Researcher: The target is a bacterial IS1600 family transposition protein, possibly just one domain of it: MRHDPASGAIVIMLRELKMYGMAQAVAELTAQGAPAFEAAQPILAQLLKAETAEREVRSVAYQLKVARFPVYRKRRLTTLLTAAL

The starting design is a 92-residue minibinder: SNPPILELLLNKKIRKGFAQLFARAAKSKESMEAMGNIFLNLLVKSGDLQAFSLGIEVVEAAAKKVKKGSPPHKRLEKVIKRLKAGKKAAAS

This is the structural model for those sequences.
């Protein structure tokens, strides 16, 4: 099943970017529990955030434009449901 | 033990993913600058010449994924130049 919430988020982001080979490698290294890889996870998240943050903002803006009505103010429920896959 | 960035770069599938990520980031000046700065800083902090060499190979692979002469290609070439300069400085 899932091994670590932080690594699960990284794998989901990589799959959304269609980087399937890297997603598999991250999942495998996470399962091995190597301390050096665990120390590298924040680095990997930082690099992915630099690219995905712009895309995520664009996606939310498009969804709001299509809806034309107020959306949930609490959390991005759609994003959370997608991330839970 | 190896620096964390070297541990990532030693994995072939992660290097391929980084190349894809750099190629995507290169389409935006802002994304490329942010990613390039983070990557260079990580390599400088490592002080590890193998990490620099693998990092240069990654960005060179990314450059092969985009149209030669295009703005994304030029942005990737600038990152490559910065990494090579950083490697030379680390080797001195």
């Amino acid at each position: 099943m899932r091994h670590d919430p932080a690594s699960g988020a990284i794998v989901i982001m990589l799959r959304e970017l269609k980087m399937y080979g890297m997603a598999q490698a991250v999942a495998e290294l996470t399962a091995q529990g190597a301390p050096a890889f665990e120390a590298a996870q924040p680095i990997l998240a930082q690099l992915l955030k630099a690219e995905t943050a712009e895309r995520e903002v664009r996606s939310v803006a498009y969804q709001l434009k299509v809806a034309r009505f107020p959306v949930y103010r609490k959390r991005r429920l759609t994003t959370l449901l997608t991330a839970a896959l | 033990s190896n620096p964390p960035i070297l541990e990532l770069l030693l994995n072939k599938k992660i290097r391929k993913g980084f190349a894809q990520l750099f190629a995507r980031a290169a389409k935006s000046k802002e994304s490329m600058e942010a990613m390039g700065n983070i990557f260079l800083n990580l390599l400088v902090k490592s002080g590890d010449l193998q990490a620099f060499s693998l990092g240069i190979e990654v960005v060179e692979a990314a450059a092969k994924k985009v149209k030669k002469g295009s703005p994304p290609h030029k942005r990737l070439e600038k990152v490559i130049k910065r990494l090579k300069a950083g490697k030379k400085a680390a080797a001195s």

Where do they meet?

Modeller: On a mostly helical target surface, where nonpolar M19, M22, F37, I43, L44 and L47 lie alongside acidic E28, E51 and E54. The binder covers it with its first three helices. All structures and binding effects here are computed, and none is measured.

Researcher: Binder G17, in helix 2, grazes target M19 and M22. What does G17M do to the strength of the complex?

Modeller: It is predicted to weaken it. The mutant cannot be placed reliably, so its contacts are unknown. Glycine may let this helix approach more closely than a side chain would allow.

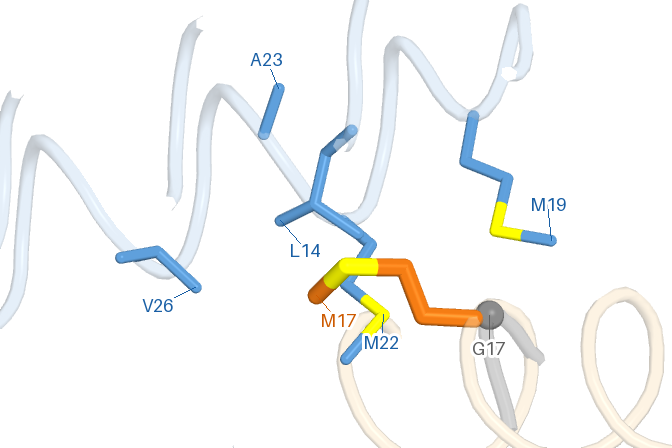
G17M laid onto the earlier pose, with the old residue gray, the new one orange and target residues, including M19 and M22, blue. These views use one predicted model apiece and draw its polar contacts as dashes; the text counts only contacts that most of the models share.

Researcher: Binder Q20, also in helix 2, rests on target M19. Is the interaction likely to be reinforced by G17D with Q20F?

Modeller: No, it is likely to be severely undermined, and again no dependable pose emerges. Aspartate may crowd the same spot and bury a charge, but its effect cannot be separated from that of Q20F.

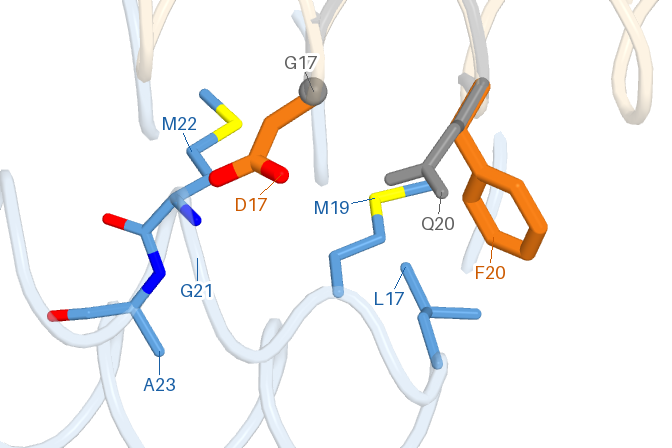
G17D and Q20F laid onto the earlier pose, near target L17, M19 and M22.

Researcher: Binder I5, in helix 1, just reaches target I43. Which way does I5V shift affinity?

Modeller: Neither way; predicted affinity is about unchanged. Valine makes the same marginal contact, which may be why size matters little. Binder F39 now meets target L47, but the starting design stays the best so far.

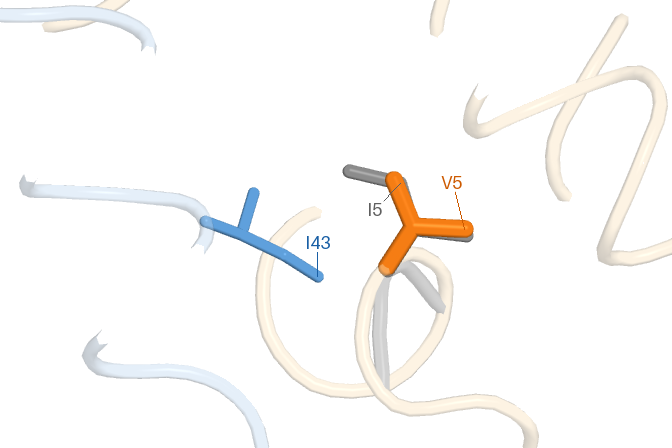
I5V beside target I43.

Researcher: Binder S31, in helix 3, brushes target E51 and E54. Does S31K improve affinity?

Modeller: Yes, predicted affinity improves. Lysine lies against both glutamates, forming a salt bridge with E51 and a hydrogen bond to its backbone. A long, positive side chain probably suits an acidic patch that serine hardly reaches. This mutant becomes the best design so far.

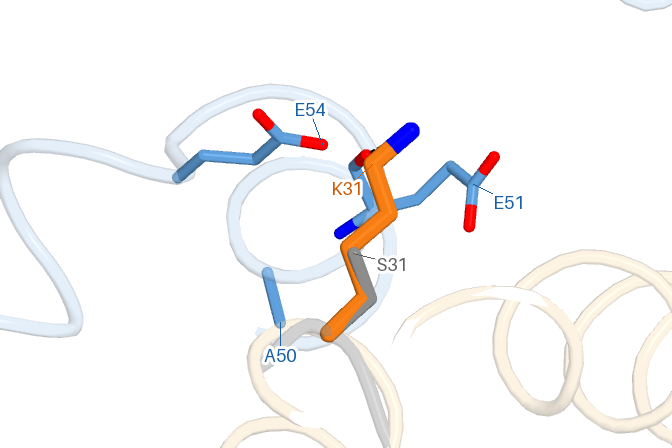
S31K near target E51 and E54, with the old binder laid onto the new pose.

Researcher: Binder G86, in helix 5, has no lasting target contact. After G86F, does the binder attach better?

Modeller: No, it is expected to attach about as before. Phenylalanine finds no steady partner either, so its ring apparently adds nothing. The mutation is left out.

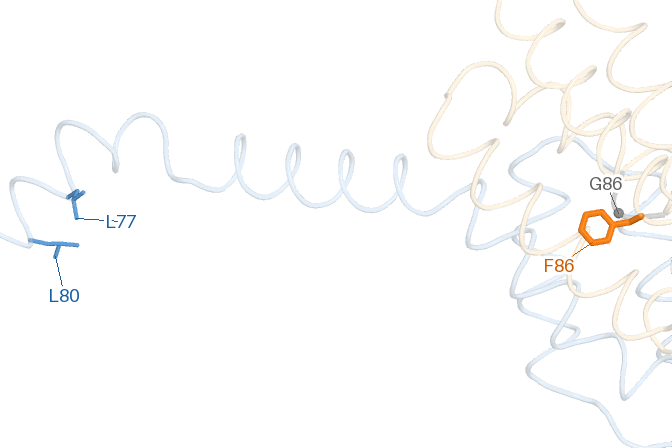
G86F with target L77 and L80.

Researcher: Binder K13, in helix 2, lies against target G21 and A25. What does K13H do to the strength of the complex?

Modeller: Nothing notable in the prediction, so lysine stays. Histidine only skims target G21, M22 and A25, while binder A25 gains a backbone hydrogen bond to target E51. Either the changes offset each other or lysine's packing may contribute little.

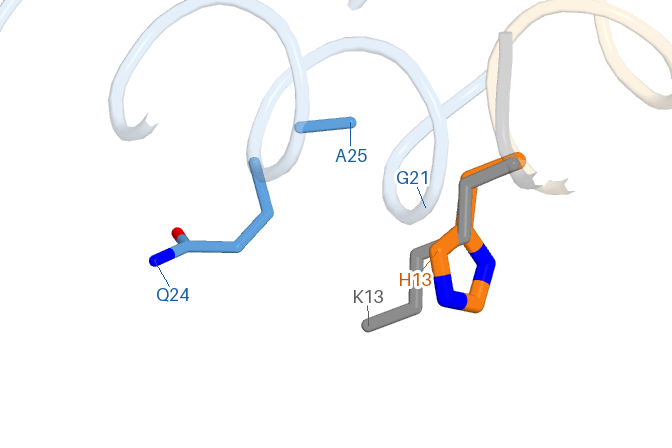
K13H near target G21, Q24 and A25.

Researcher: Binder A85, in helix 5, makes no stable contact with the target. Is A85K likely to reinforce the interaction?

Modeller: No, it is predicted to leave it as is, and is not kept. Lysine also finds no partner. The hydrogen bond from binder A25 to target E51 appears again, with no evident benefit.

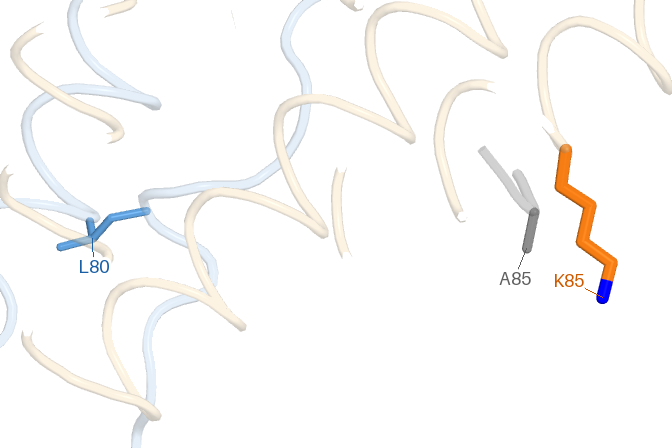
A85K with target L80.

Researcher: Binder A34, in helix 3, lightly touches target A50. Predict the direction in which A34D shifts affinity.

Modeller: Neither direction; computed affinity holds, and alanine stays. Aspartate has no steady target contact, which suggests that the light touch is dispensable.

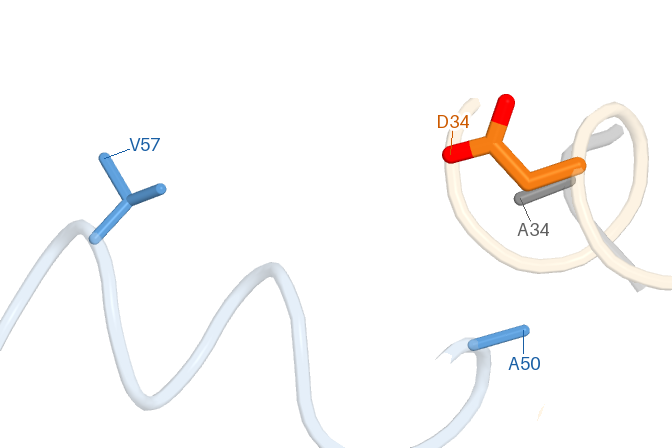
A34D with target A50 and V57.

Researcher: In the best design so far, binder R24 in helix 2 forms a salt bridge with target E51, and binder M35 in helix 3 leans on that glutamate. Does R24M with M35W improve affinity?

Modeller: No, modelled affinity drops. M24 touches E51 but cannot pair with its charge, W35 sits on target L47, and binder L21 picks up target M22. The lost salt bridge is a plausible cause, though tryptophan's bulk could also contribute.

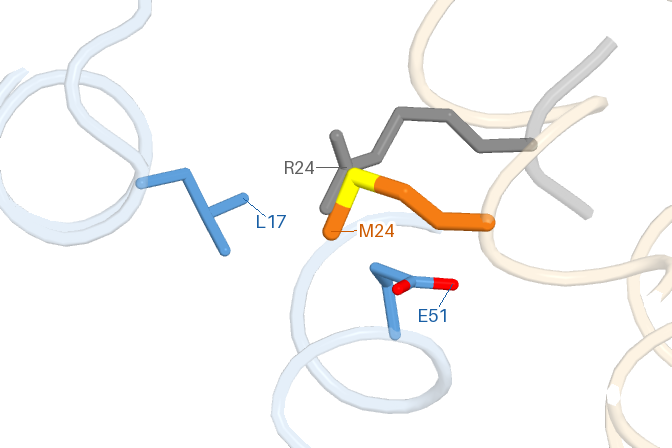
R24M beside target L17 and E51.

Researcher: Suppose only binder M35, with its contact to target E51, changes. After M35V, does the binder attach better?

Modeller: Yes, it is predicted to attach better. Valine fits against target A50 and E51, and binder L21 gains target L47. A compact nonpolar side chain may let the helices settle together more snugly. M35V is carried forward with S31K.

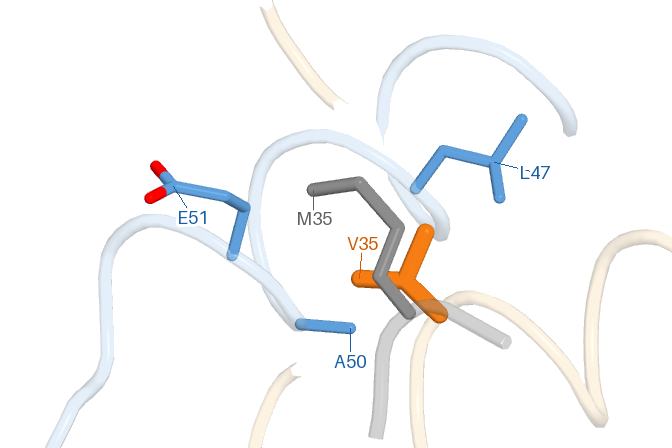
M35V near target L47, A50 and E51.

Researcher: Binder R24 now contacts target L17 and bridges to E51, while binder E30, in helix 3, grazes target R58. What do R24A and E30P do to the strength of the complex?

Modeller: They are predicted to weaken it greatly. A24 scarcely reaches E51, P30 has no steady contact, and binder V35 loses E51 too. Both the missing salt bridge and proline's strain on the helix could be responsible.

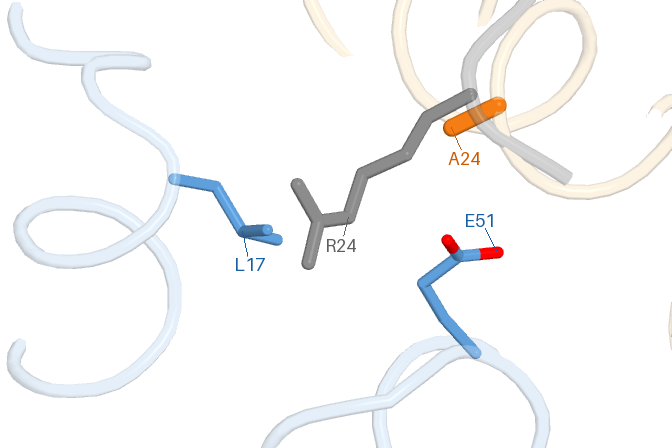
R24A beside target L17 and E51.

Researcher: Binder E7, in helix 1, rests on target A36, and binder K13 on target G21 and A25. Is E7V with K13R likely to reinforce the interaction?

Modeller: Yes, it is reinforced in the prediction. V7 keeps the A36 contact, and R13 keeps lysine's contacts while adding a salt bridge to target E28. Arginine's reach may help, as may a nonpolar neighbour for alanine, but neither mutation can take the credit alone. Both join the best design so far.

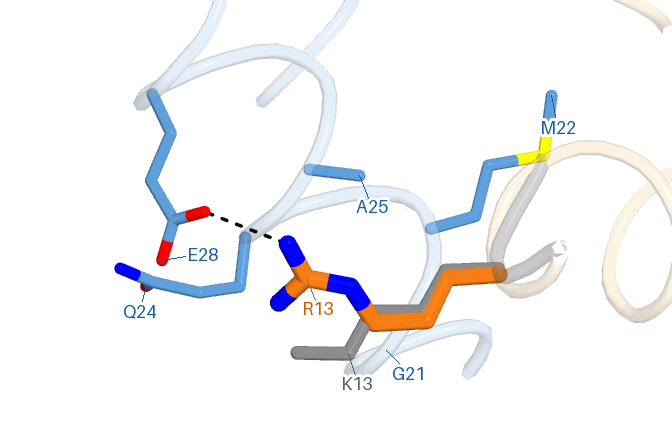
K13R near target G21, A25 and E28.

Researcher: Binder I38, in helix 3, sits against target Q46 and L47, and binder R24 still holds target L17 and E51. Which way does R24K with I38V shift affinity?

Modeller: Sharply downward, by prediction. K24 only brushes its partners and forms no salt bridge, while V38 keeps both contacts. Binder L21 loses target L47, although binder L8 gains target L44 and binder L42 gains target L47. The lost bridge may matter, but this pair alone cannot apportion the cost.

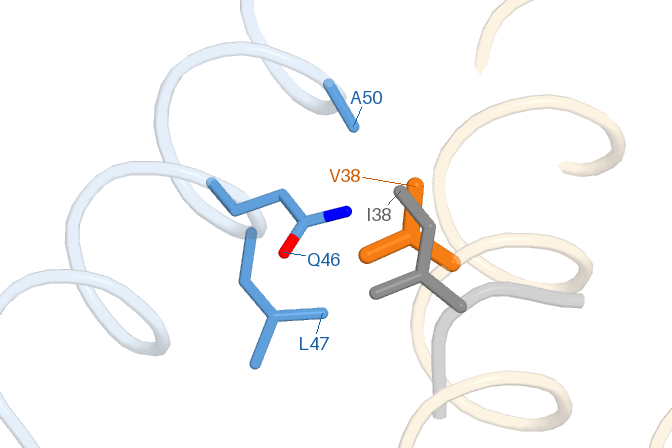
I38V near target Q46, L47 and A50.

Researcher: Binder F18, in helix 2, nestles among target M22, L44 and L47. Does F18P improve affinity?

Modeller: No, expected affinity drops steeply, and there is no trustworthy pose. Proline removes the ring and lacks the backbone hydrogen that helical bonding needs, so it probably distorts helix 2 at the heart of the interface.

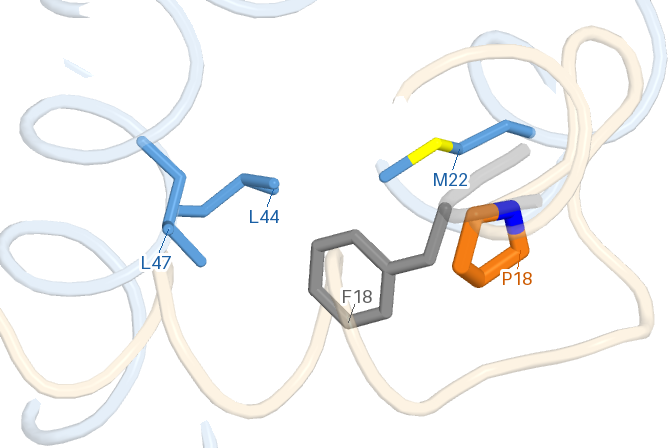
F18P laid onto the earlier pose, near target M22, L44 and L47.

Researcher: And with leucine facing those three target residues? After F18L, does the binder attach better?

Modeller: No, it is modelled to attach about as before, so F18 stays. Leucine retains only target M22, while binder L8 takes up target L44. A helix-friendly nonpolar residue seems sufficient, even without a ring.

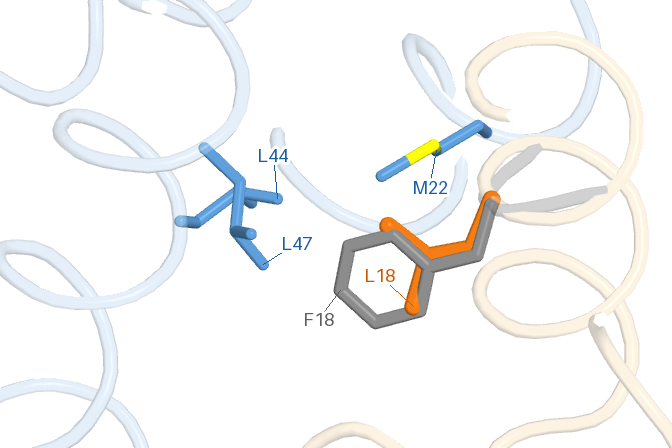
F18L near target M22, L44 and L47, with the old binder laid onto the new pose.

Researcher: Return to binder R24, against target L17 and paired with E51. What does R24W do to the strength of the complex?

Modeller: It weakens the predicted complex greatly. Tryptophan covers target L17, M19 and E51 without a salt bridge. Binder Q20 loses target M19 and binder L21 loses target L47, though binder L8 gains target L44 and binder K31 bridges to target E54. Bulk apparently cannot replace the charge pair, and may displace its neighbours.

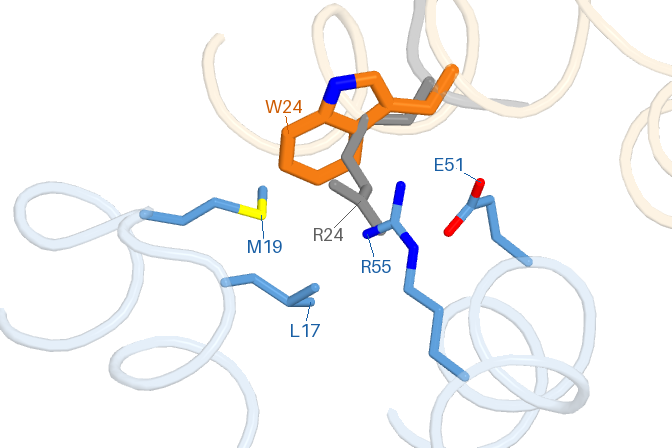
R24W near target L17, M19, E51 and R55.

Researcher: Is the interaction likely to be reinforced by R24K alone, facing the same target L17 and E51?

Modeller: No, it is predicted to be undermined. Lysine lies on target L17 and M19 but misses the E51 bridge, and binder V35 loses E51. Arginine's length and forked tip seem to matter beyond charge. The loss is smaller than with I38V included, suggesting that shortening binder I38 adds a cost in that pair.

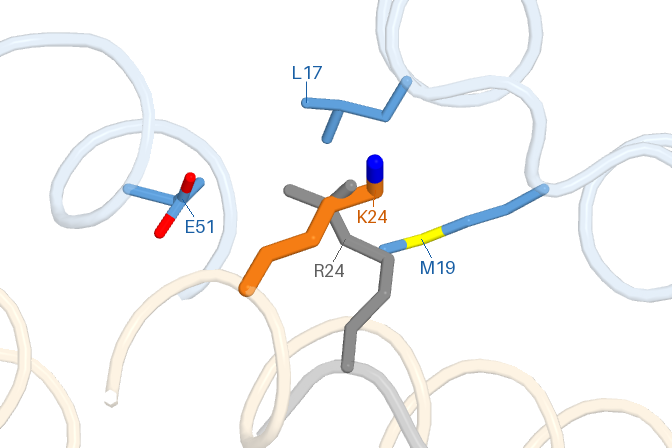
R24K near target L17, M19 and E51.

Researcher: In helix 1, binder V7 touches target A36, and binder L8 fits against target F37, A40 and I43. Predict how V7I with L8I shifts affinity.

Modeller: Downward; computed affinity falls a long way. I7 keeps A36, while I8 keeps A40 and I43 but trades F37 for target L44. Branching next to the backbone may fit poorly at position 8, although V7I could share the blame.

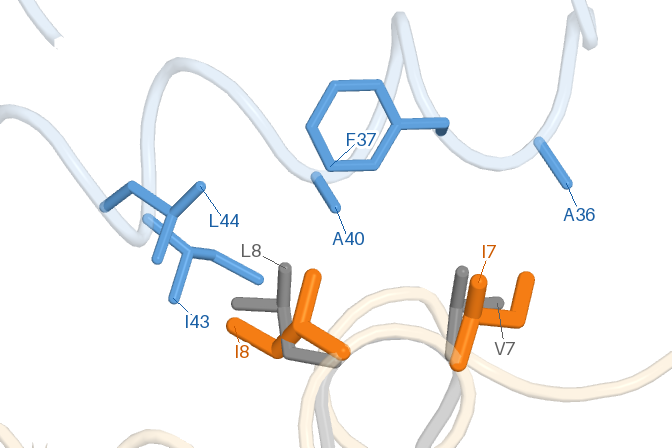
V7I and L8I near target A36, F37, A40, I43 and L44.

Researcher: Take binder L8 alone, on target F37, A40 and I43. Does L8Y improve affinity?

Modeller: No, predicted affinity drops heavily. Tyrosine contacts target F37, A40 and L44 and hydrogen bonds to the backbone of A40 and Q41, but leaves I43. Binder V7 gains target F37, binder I14 gains target A25, and binder K31 bridges to target E54, yet binder L21 and F39 both lose target L47. The larger ring may shift the binder off that central packing.

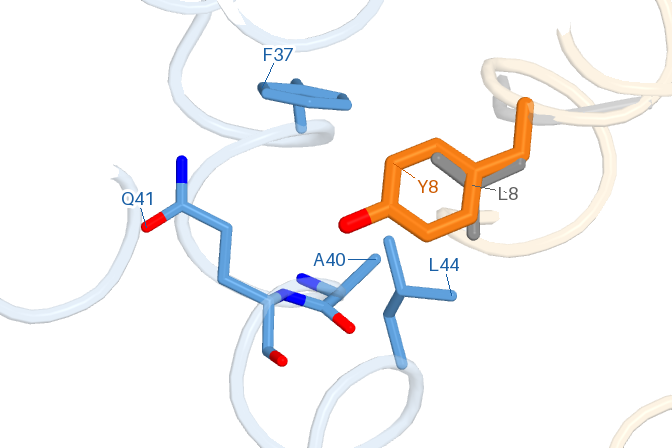
L8Y near target F37, A40, Q41 and L44, with the old binder laid onto the new pose.

Researcher: Which design is best overall?

Modeller: The one carrying E7V, K13R, S31K and M35V. It is predicted to bind far better than the start, with a confidently modelled interface: SNPPILVLLLNKRIRKGFAQLFARAAKSKEKMEAVGNIFLNLLVKSGDLQAFSLGIEVVEAAAKKVKKGSPPHKRLEKVIKRLKAGKKAAAS

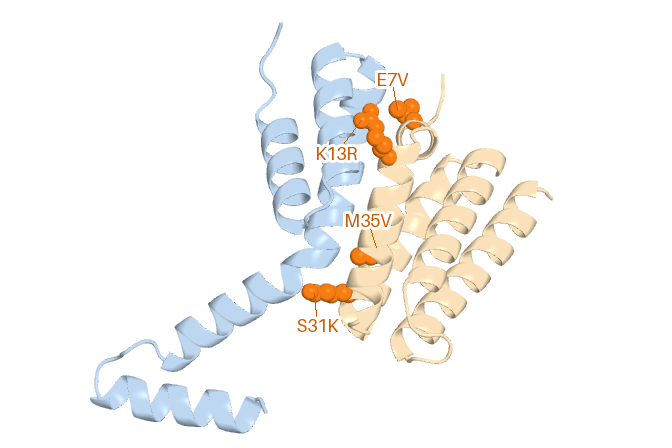
The final complex, with the target pale blue, the binder pale orange and side chains that differ from the start as orange spheres.

Researcher: What does this target want from a binder?

Modeller: The predictions favor a closely fitted nonpolar centre with positive side chains around it. On the binder, that means leucine at 8 against target F37, A40 and I43, phenylalanine or leucine at 18 against target M22, and compact valine at 35 against target A50 and E51. Binder L21, I38 and F39 cover target L47. Arginine at 24 and lysine at 31 are favored for engaging target E51. Arginine at 13, reaching target E28, is favored together with valine at 7.

The predictions argue against replacing binder R24, even with lysine, and against proline at 18, tyrosine at 8 or isoleucines at both 7 and 8. They prefer glycine at 17, where a side chain probably crowds the target. The mutations at binder positions 5, 34, 85 and 86, which have little or no target contact, offer no expected gain.